Engineer: The target is a BamD-like domain-containing outer membrane lipoprotein from Sorangium cellulosum: MEARRQGQPRRAIERLDRLLGRYPDSPLAEIARVERLRAIGMLGDKDRTAAEARRYLKDYPRGFGHEEATSASRAGGARP

The starting antibody Fv is: VH: DVQLQESGPGLVKPSQSLSLTCTVTGYSSTDLSLWNWIRQFPGNKLEWMGYIHSLGYTRYNPSLKSRISITRDTSKNQFFLQLNSVTTEDTATYYCAIVTFVGRYWGQGTLVTVSA VL: DIVLTQSPTIMSVSPGEKVTLTCSASSSVRTSYMYWYQQKPGSSPKVWIYSTSNLASGVPARFSGSGSGTSYSLTISSMEAEDAASYFCLQFTSGSSTFGGGTKLELK

In silico complex, binder last:
């Protein structure tokens, strides 16, 4: 969380992946997924970001990140 | 060790707002966590009221959505409950609780009585 | 929202007898989202069983949990005096939490 805000998105993704791997069904999994999506977005790869956004929307169709993920899912999917 | 302490007025008049503070020690508000308010009515029924998570977003019990506000002050490791337009049916013991990846920690609870 | 129903509200059990507490959900709940809490008078609730079947730290081995879908249970293989308490099931789905109404377990 702090690493993403400090411009270290790859470190944030690594930490979030370890937590999600160890605790995939945690009540914190959704917040970790949103933070991870934001960190991926900071890397600038729109196709990867759109793919992650679509996974979020599938897993959390009424999640608190819905608008953010919907926008991200549209931006990358049109460019193979 | 993680400790939580509820504080605020124990008596509130009908139609006023109930305001409580949870002070947290031994855990950083910048770590991923859910910061919850739960209440327990006379007769022991528990009700999850809502949380604020470490990104600052809130989620509320739909039955309370029009009356509840949960906020936080990360510099003081505190979070707050405001429940508006209270009635005697809001008399309960109010708990704060933190959910982390590895644990769930509860305060001791504080009784709030709503009466004229 | 998912409604959790616990019956009976009060259960009286003799020492050494098997206890089964039930929790029924109004719609399916993932097993990883179902928790049980124990609460004794004057204390806050404590996580007792997490993700349906995992005992929290310090919980005696005589406790177990099981279930899936809409039907969950907490079992005590042999009732001890210290097990007299209120037990609540809890579920969370997408961050929203719901408690069952609780069962007060008493020693006969």
């Amino acid at each position: 969380m702090e690493a993403r805000r400090q411009g270290q998105p790859r470190r944030a993704i690594e930490r979030l992946d370890r937590l999600l791997g160890r605790y995939p069904d945690s009540p914190l999994a959704e917040i970790a997924r949103v933070e991870r999506l934001r960190a991926i977005g900071m890397l600038g790869d729109k196709d990867r970001t759109a793919a992650e956004a679509r996974r979020y929307l599938k897993d959390y169709p009424r999640g608190f990140g819905h608008e953010e993920a919907t926008s991200a899912s549209r931006a990358g999917g049109a460019r193979p | 060790d993680v400790q939580l302490q509820e504080s605020g007025p124990g008596l509130v008049k009908p139609s006023q707002s109930l305001s409580l503070t949870c002070t947290v020690t031994g855990y950083s508000s910048t770590d991923l966590s859910l910061w919850n308010w739960i209440r327990q009515f006379p007769g022991n029924k528990l009700e999850w009221m809502g949380y604020i998570h470490s990104l600052g977003y809130t989620r509320y019990n739909p039955s309370l959505k029009s009356r509840i506000s949960i906020t936080r002050d990360t510099s003081k490791n505190q979070f707050f409950l405001q429940l508006n337009s209270v009635t005697t049916e809001d008399t309960a013991t109010y708990y704060c609780a933190i959910v982390t990846f590895v644990g769930r920690y509860w305060g001791q609870g504080t009784l709030v009585t709503v009466s004229a | 929202d998912i409604v959790l129903t616990q019956s009976p509200t009060i259960m009286s059990v003799s020492p050494g007898e098997k206890v089964t507490l039930t929790c029924s959900a109004s719609s399916s709940v993932r097993t990883s989202y179902m928790y049980w809490y124990q609460q004794k008078p004057g204390s806050s609730p404590k996580v007792w069983i997490y993700s349906t079947s995992n005992l929290a730290s310090g919980v005696p081995a005589r406790f177990s949990g099981s279930g899936s879908g809409t039907s969950y249970s907490l079992t005590i293989s042999s009732m001890e005096a210290e097990d007299a308490a209120s037990y609540f099931c809890l579920q969370f789905t997408s961050g929203s939490s719901t408690f069952g109404g609780g069962t007060k377990l008493e020693l006969k």

How does it sit?

Analyst: All structures here are computed, and every effect on binding is judged from them rather than measured. With each chain numbered sequentially, heavy-chain Phe101 in CDR-H3 lies against target Leu19, Tyr23, Ser26 and Leu28. CDR-H2 faces target Ile31, Glu35, Arg38 and Phe64, while light-chain loops cover target Asp25 and Pro27.

Engineer: What does heavy-chain F101H do to that CDR-H3 patch?

Analyst: Predicted binding is weaker. Histidine keeps only target Leu19, probably because its smaller, polar ring suits this largely hydrophobic surface less well.

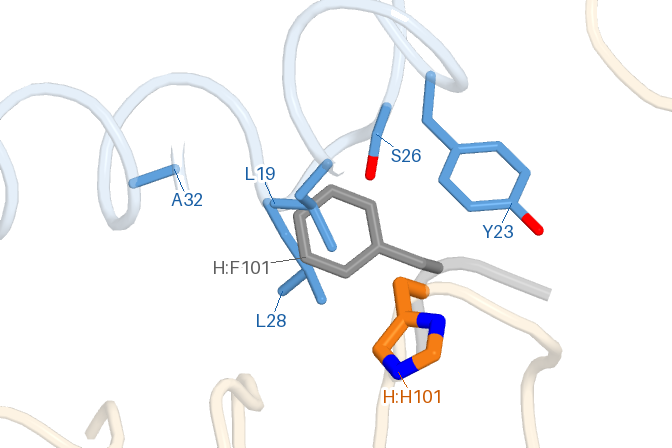
Heavy-chain F101H by target Leu19, Tyr23 and Leu28, with the old side chain gray, the new orange and target residues blue. The close-ups each come from a single predicted structure, whose polar contacts are dashed; only those that persist from model to model count as bonds in the text.

Engineer: And its neighbor, heavy-chain T100S?

Analyst: Threonine only grazes target Leu28. The modelled interface is essentially unchanged. Serine grazes it too, so the missing methyl seems unimportant.

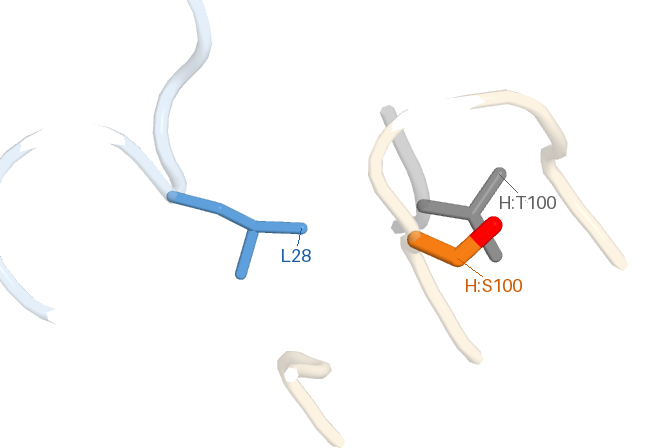
Heavy-chain T100S beside target Leu28.

Engineer: What about heavy-chain L55F with Y57S, in CDR-H2?

Analyst: Leucine touches target Met1, Ile31 and Glu35; tyrosine meets target Phe64 and hydrogen-bonds to Arg38. The modelled interface improves, and this becomes the parent sequence. The antibody shifts, placing phenylalanine against target Leu16 and Glu35, while serine hydrogen-bonds to Glu35 and Arg38. Heavy-chain His53 also bonds to target Glu35. This polar network may help, though neither mutation can be credited alone.

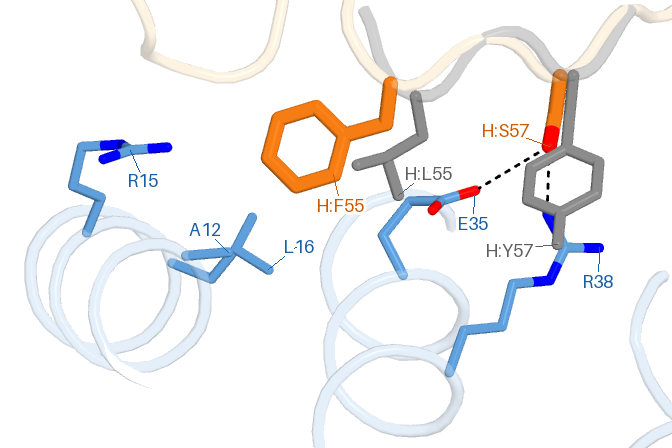
Heavy-chain L55F and Y57S near target Leu16, Glu35 and Arg38, with the old binder overlaid on the new pose.

Engineer: How does heavy-chain H53K fare?

Analyst: It replaces the histidine bonded to target Glu35, and the modelled interaction gets weaker. Lysine makes a salt bridge there but approaches target Arg38, which loses its bond to heavy-chain Ser57. Charge repulsion plausibly outweighs the new pairing.

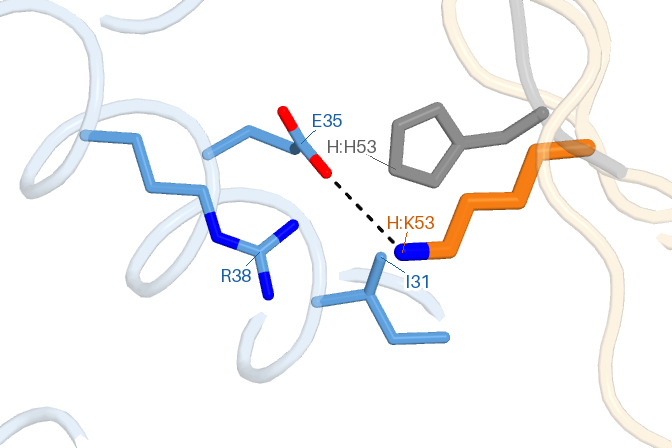
Heavy-chain H53K near target Glu35 and Arg38.

Engineer: This step pairs heavy-chain F101L with light-chain G95Y.

Analyst: Phenylalanine covers its original patch, and the CDR-L3 glycine skims target Ile31 and Phe64. The modelled interface deteriorates. In a shifted pose, leucine keeps target Leu19, Tyr23 and Leu28 but loses Ser26, while tyrosine reaches target Arg62. Either the lost ring or the added bulk could be responsible.

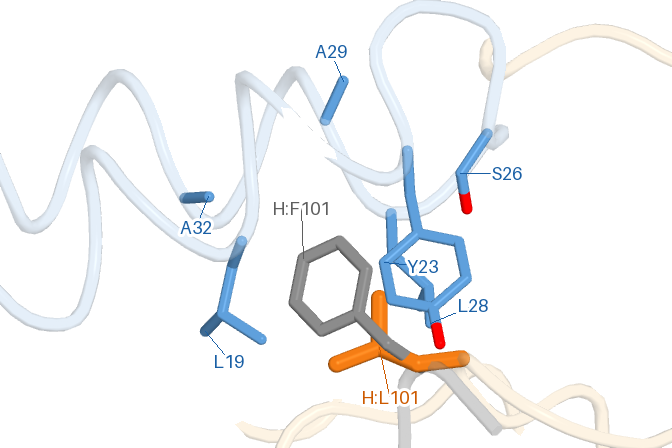
Heavy-chain F101L among target Leu19, Tyr23, Ser26 and Leu28.

Engineer: And heavy-chain T30S with light-chain S94I?

Analyst: The CDR-H1 threonine hydrogen-bonds to target Arg15, and the CDR-L3 serine rests against target Phe64. Predicted binding is weaker for the pair. Isoleucine contacts target Ile31 and Phe64, but the new serine merely brushes target Glu2. Losing the hydrogen bond may contribute.

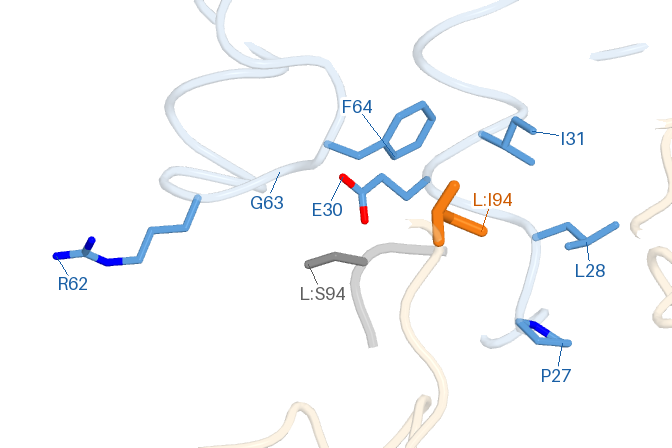
Light-chain S94I near target Ile31 and Phe64.

Engineer: What about heavy-chain V102T with light-chain S94G?

Analyst: The CDR-H3 valine meets target Tyr23, and the serine meets target Phe64. The modelled interaction gets stronger, so both mutations enter the parent sequence. Threonine retains the Tyr23 contact, while glycine only skims target Pro27, Glu30, Ile31 and Phe64. These contacts don't explain the gain.

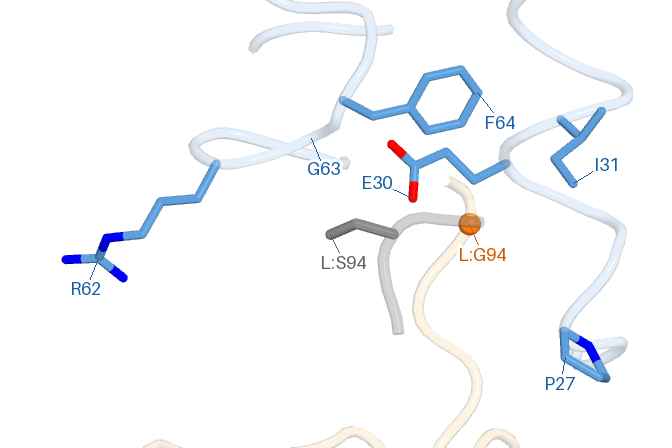
Light-chain S94G near target Pro27, Glu30, Ile31 and Phe64.

Engineer: Then heavy-chain T102L?

Analyst: Threonine sits against target Tyr23. With leucine, predicted binding is much weaker. That contact survives, but light-chain Ser32 loses its hold on target Asp25. The larger side chain may disturb the neighboring fit.

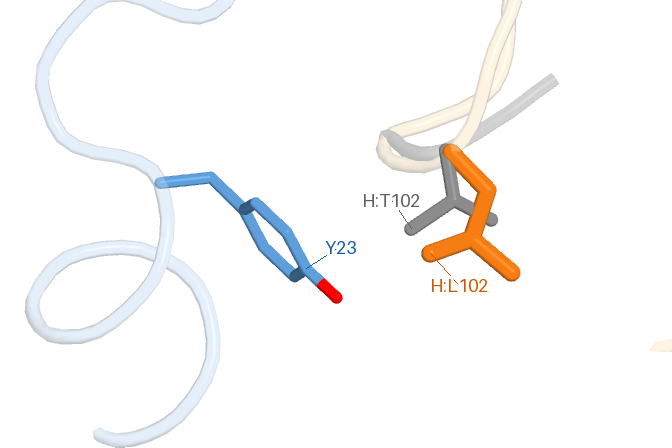
Heavy-chain T102L beside target Tyr23.

Engineer: How about heavy-chain S33T with light-chain Y33K?

Analyst: The CDR-H1 serine brushes target Leu28, and the CDR-L1 tyrosine lies against target Pro27. The modelled interface deteriorates sharply. Threonine remains peripheral, lysine finds no lasting partner, and the antibody moves. Removing an aromatic ring from the proline is a likely cause, though this step doesn't isolate it.

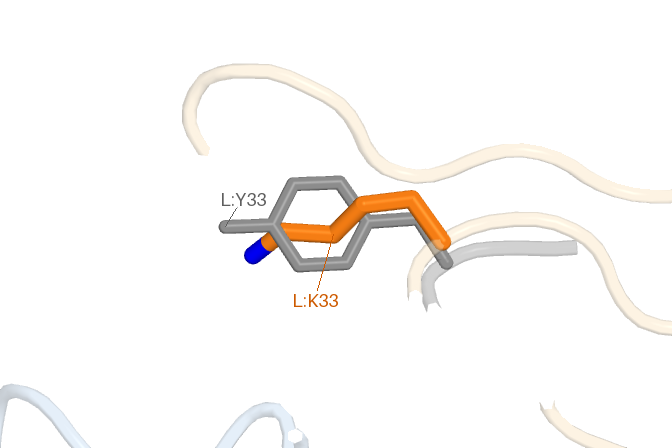
Light-chain Y33K, with the old binder overlaid on the new pose and no target residue close enough to draw.

Engineer: What if heavy-chain F55L and light-chain G94S restore the starting residues?

Analyst: Phenylalanine contacts target Leu16 and Glu35, while glycine skims the area around target Ile31. The modelled interaction gets weaker. Leucine settles by target Ile31 and Glu35, serine has no consistent contact, and heavy-chain Leu32 leaves target Leu16 as the pose changes. The replaced pair may support the parent's orientation.

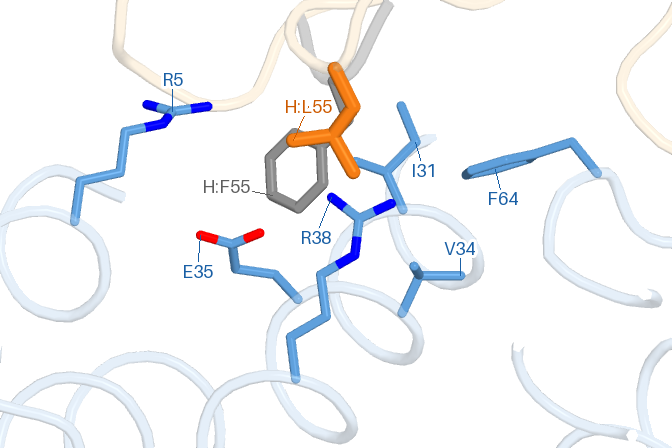
Heavy-chain F55L near target Ile31 and Glu35, with the old binder overlaid on the new pose.

Engineer: And heavy-chain H53N?

Analyst: Histidine touches and hydrogen-bonds to target Glu35. Predicted binding is stronger, and the mutation joins the parent sequence. Asparagine keeps the bond, and heavy-chain Phe55 gains target Ala12, although light-chain Arg30 lets go of target Asp59 and Tyr60. A compact, neutral donor probably fits well beside the target's opposite charges.

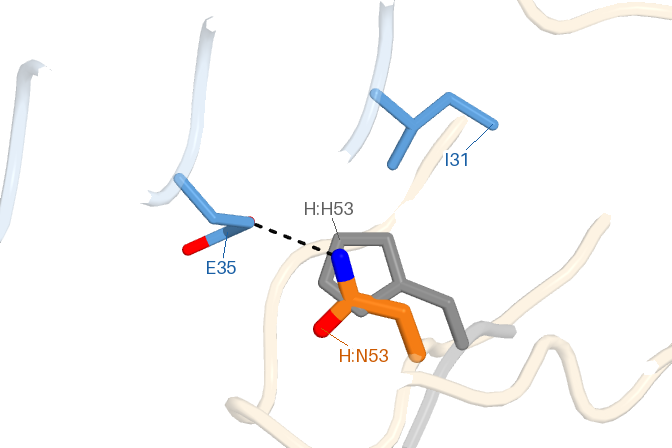
Heavy-chain H53N near target Ile31 and Glu35.

Engineer: What does light-chain F92L do?

Analyst: This CDR-L3 ring spans target Pro27 and Ile31. Without it, the modelled interaction gets far weaker. Leucine reaches only Pro27, and the repositioned antibody loses heavy-chain contacts with target Leu16 and Leu19. The ring seems to brace the whole arrangement.

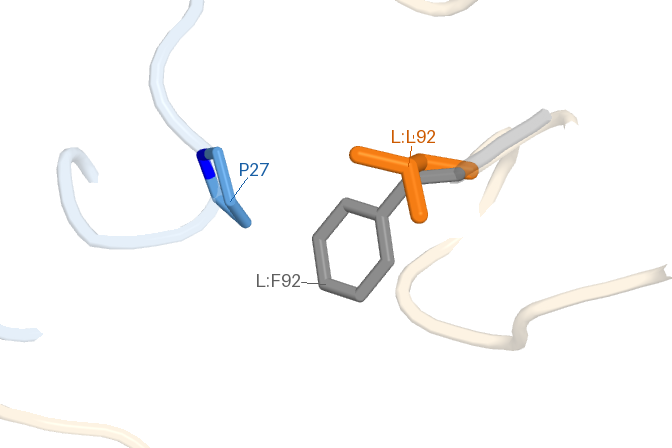
Light-chain F92L beside target Pro27, with the old binder overlaid on the new pose.

Engineer: And light-chain F92L together with heavy-chain R59Q?

Analyst: The ring spans the same pair, and the CDR-H2 arginine leans on target Phe64. Predicted binding is again much weaker. The pose shifts, leucine keeps only target Pro27, and glutamine has no stable contact. F92L alone could account for the loss.

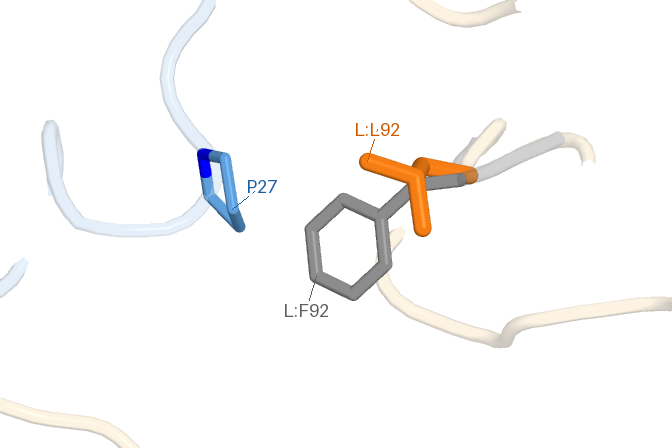
Light-chain F92L and target Pro27, with the old binder superposed on the new pose.

Engineer: How does light-chain T93S fare?

Analyst: This CDR-L3 threonine has no persistent target contact. Predicted binding stays about level. Serine has none either, which probably explains the tolerance, and the parent sequence stands.

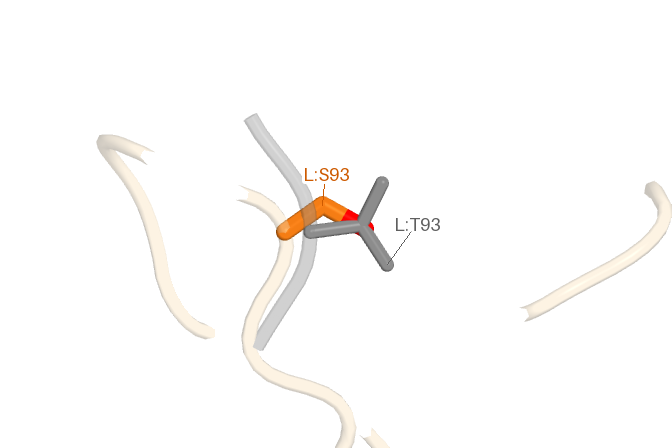
Light-chain T93S, with no target residue close enough to draw.

Engineer: What about light-chain S32P?

Analyst: The CDR-L1 serine touches target Asp25 and hydrogen-bonds to its backbone. The modelled interface deteriorates. Proline still touches Asp25 but cannot donate a hydrogen bond, the likely cost.

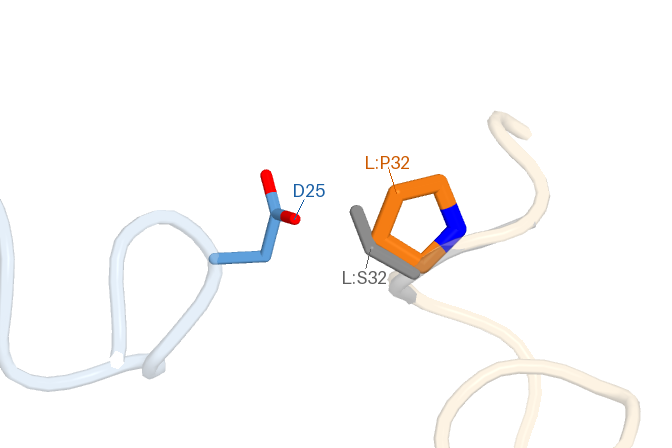
Light-chain S32P beside target Asp25, with the old binder overlaid on the new pose.

Engineer: This step combines heavy-chain V99I with light-chain F92L.

Analyst: The CDR-H3 valine grazes target Leu28, while phenylalanine bridges target Pro27 and Ile31. The modelled interaction gets much weaker. In the altered pose, isoleucine only brushes target Pro27 and Leu28, and leucine misses Ile31. The extra bulk apparently cannot replace the ring.

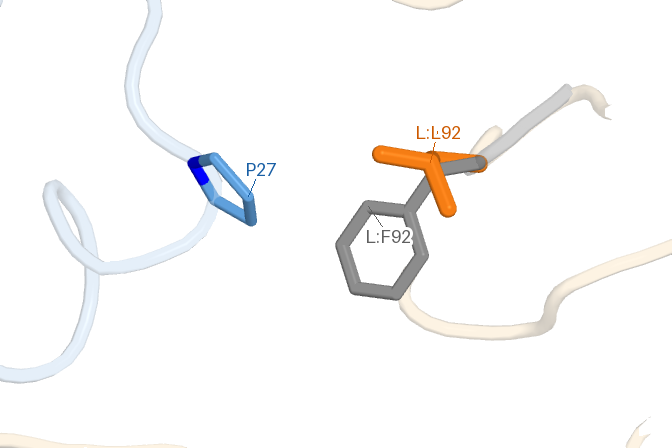
Light-chain F92L near target Pro27, with the old binder placed on the new pose.

Engineer: And light-chain Y35R?

Analyst: This CDR-L1 tyrosine rests against target Pro27. The modelled interface deteriorates greatly. Arginine scarcely reaches target Asp25 and Pro27, and the antibody shifts. A flexible, charged side chain is probably a poor substitute for a flat ring here.

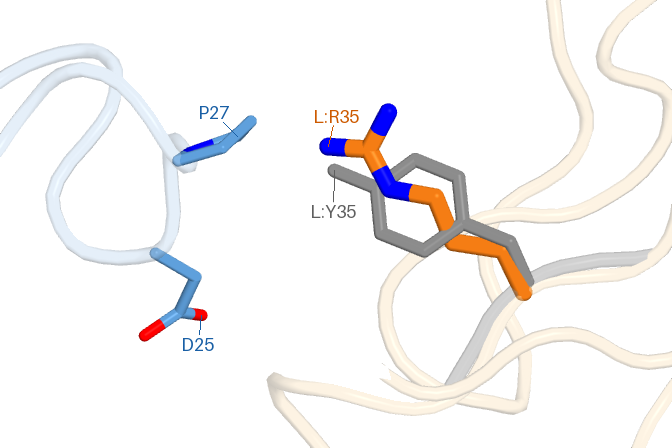
Light-chain Y35R near target Asp25 and Pro27, with the old binder overlaid on the new pose.

Engineer: Which design comes out best?

Analyst: The one carrying heavy-chain H53N, L55F, Y57S and V102T with light-chain S94G. Its predicted binding is far stronger than the starting design's, and its interface is confidently modelled.

Its sequence is: VH: DVQLQESGPGLVKPSQSLSLTCTVTGYSSTDLSLWNWIRQFPGNKLEWMGYINSFGSTRYNPSLKSRISITRDTSKNQFFLQLNSVTTEDTATYYCAIVTFTGRYWGQGTLVTVSA VL: DIVLTQSPTIMSVSPGEKVTLTCSASSSVRTSYMYWYQQKPGSSPKVWIYSTSNLASGVPARFSGSGSGTSYSLTISSMEAEDAASYFCLQFTGGSSTFGGGTKLELK

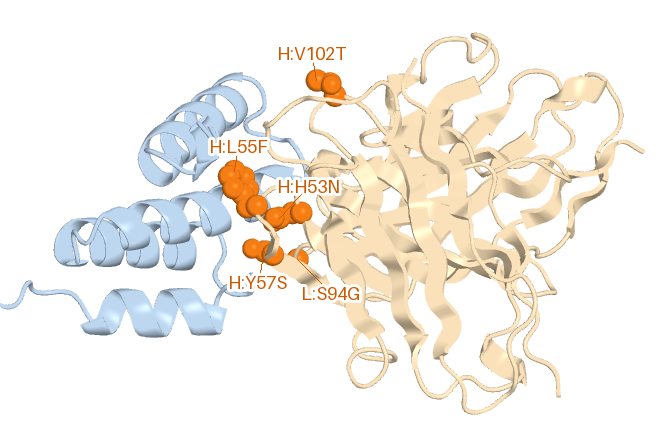
The final complex, with the target pale blue, the binder pale orange and mutated side chains as orange spheres.

Engineer: What does this target want from a binder?

Analyst: The predictions favor aromatic rings on its hydrophobic patches: light-chain Tyr33, Tyr35 and Phe92 around target Pro27, heavy-chain Phe101 against target Leu19, Tyr23 and Leu28, and heavy-chain Phe55 by target Leu16. They also favor small, neutral hydrogen-bonding residues: heavy-chain Asn53 and Ser57 at the target's Glu35 and Arg38 patch, and light-chain Ser32 at the backbone of target Asp25. Heavy-chain Thr102 and light-chain Gly94 are favored as a pair, and support for light-chain Tyr33 and heavy-chain Phe55 and Ser57 likewise comes only from paired mutations.

The models argue against stripping rings from around target Pro27, removing the hydroxyl at light-chain 32, or placing lysine at heavy-chain 53, histidine at heavy-chain 101 or leucine at heavy-chain 102.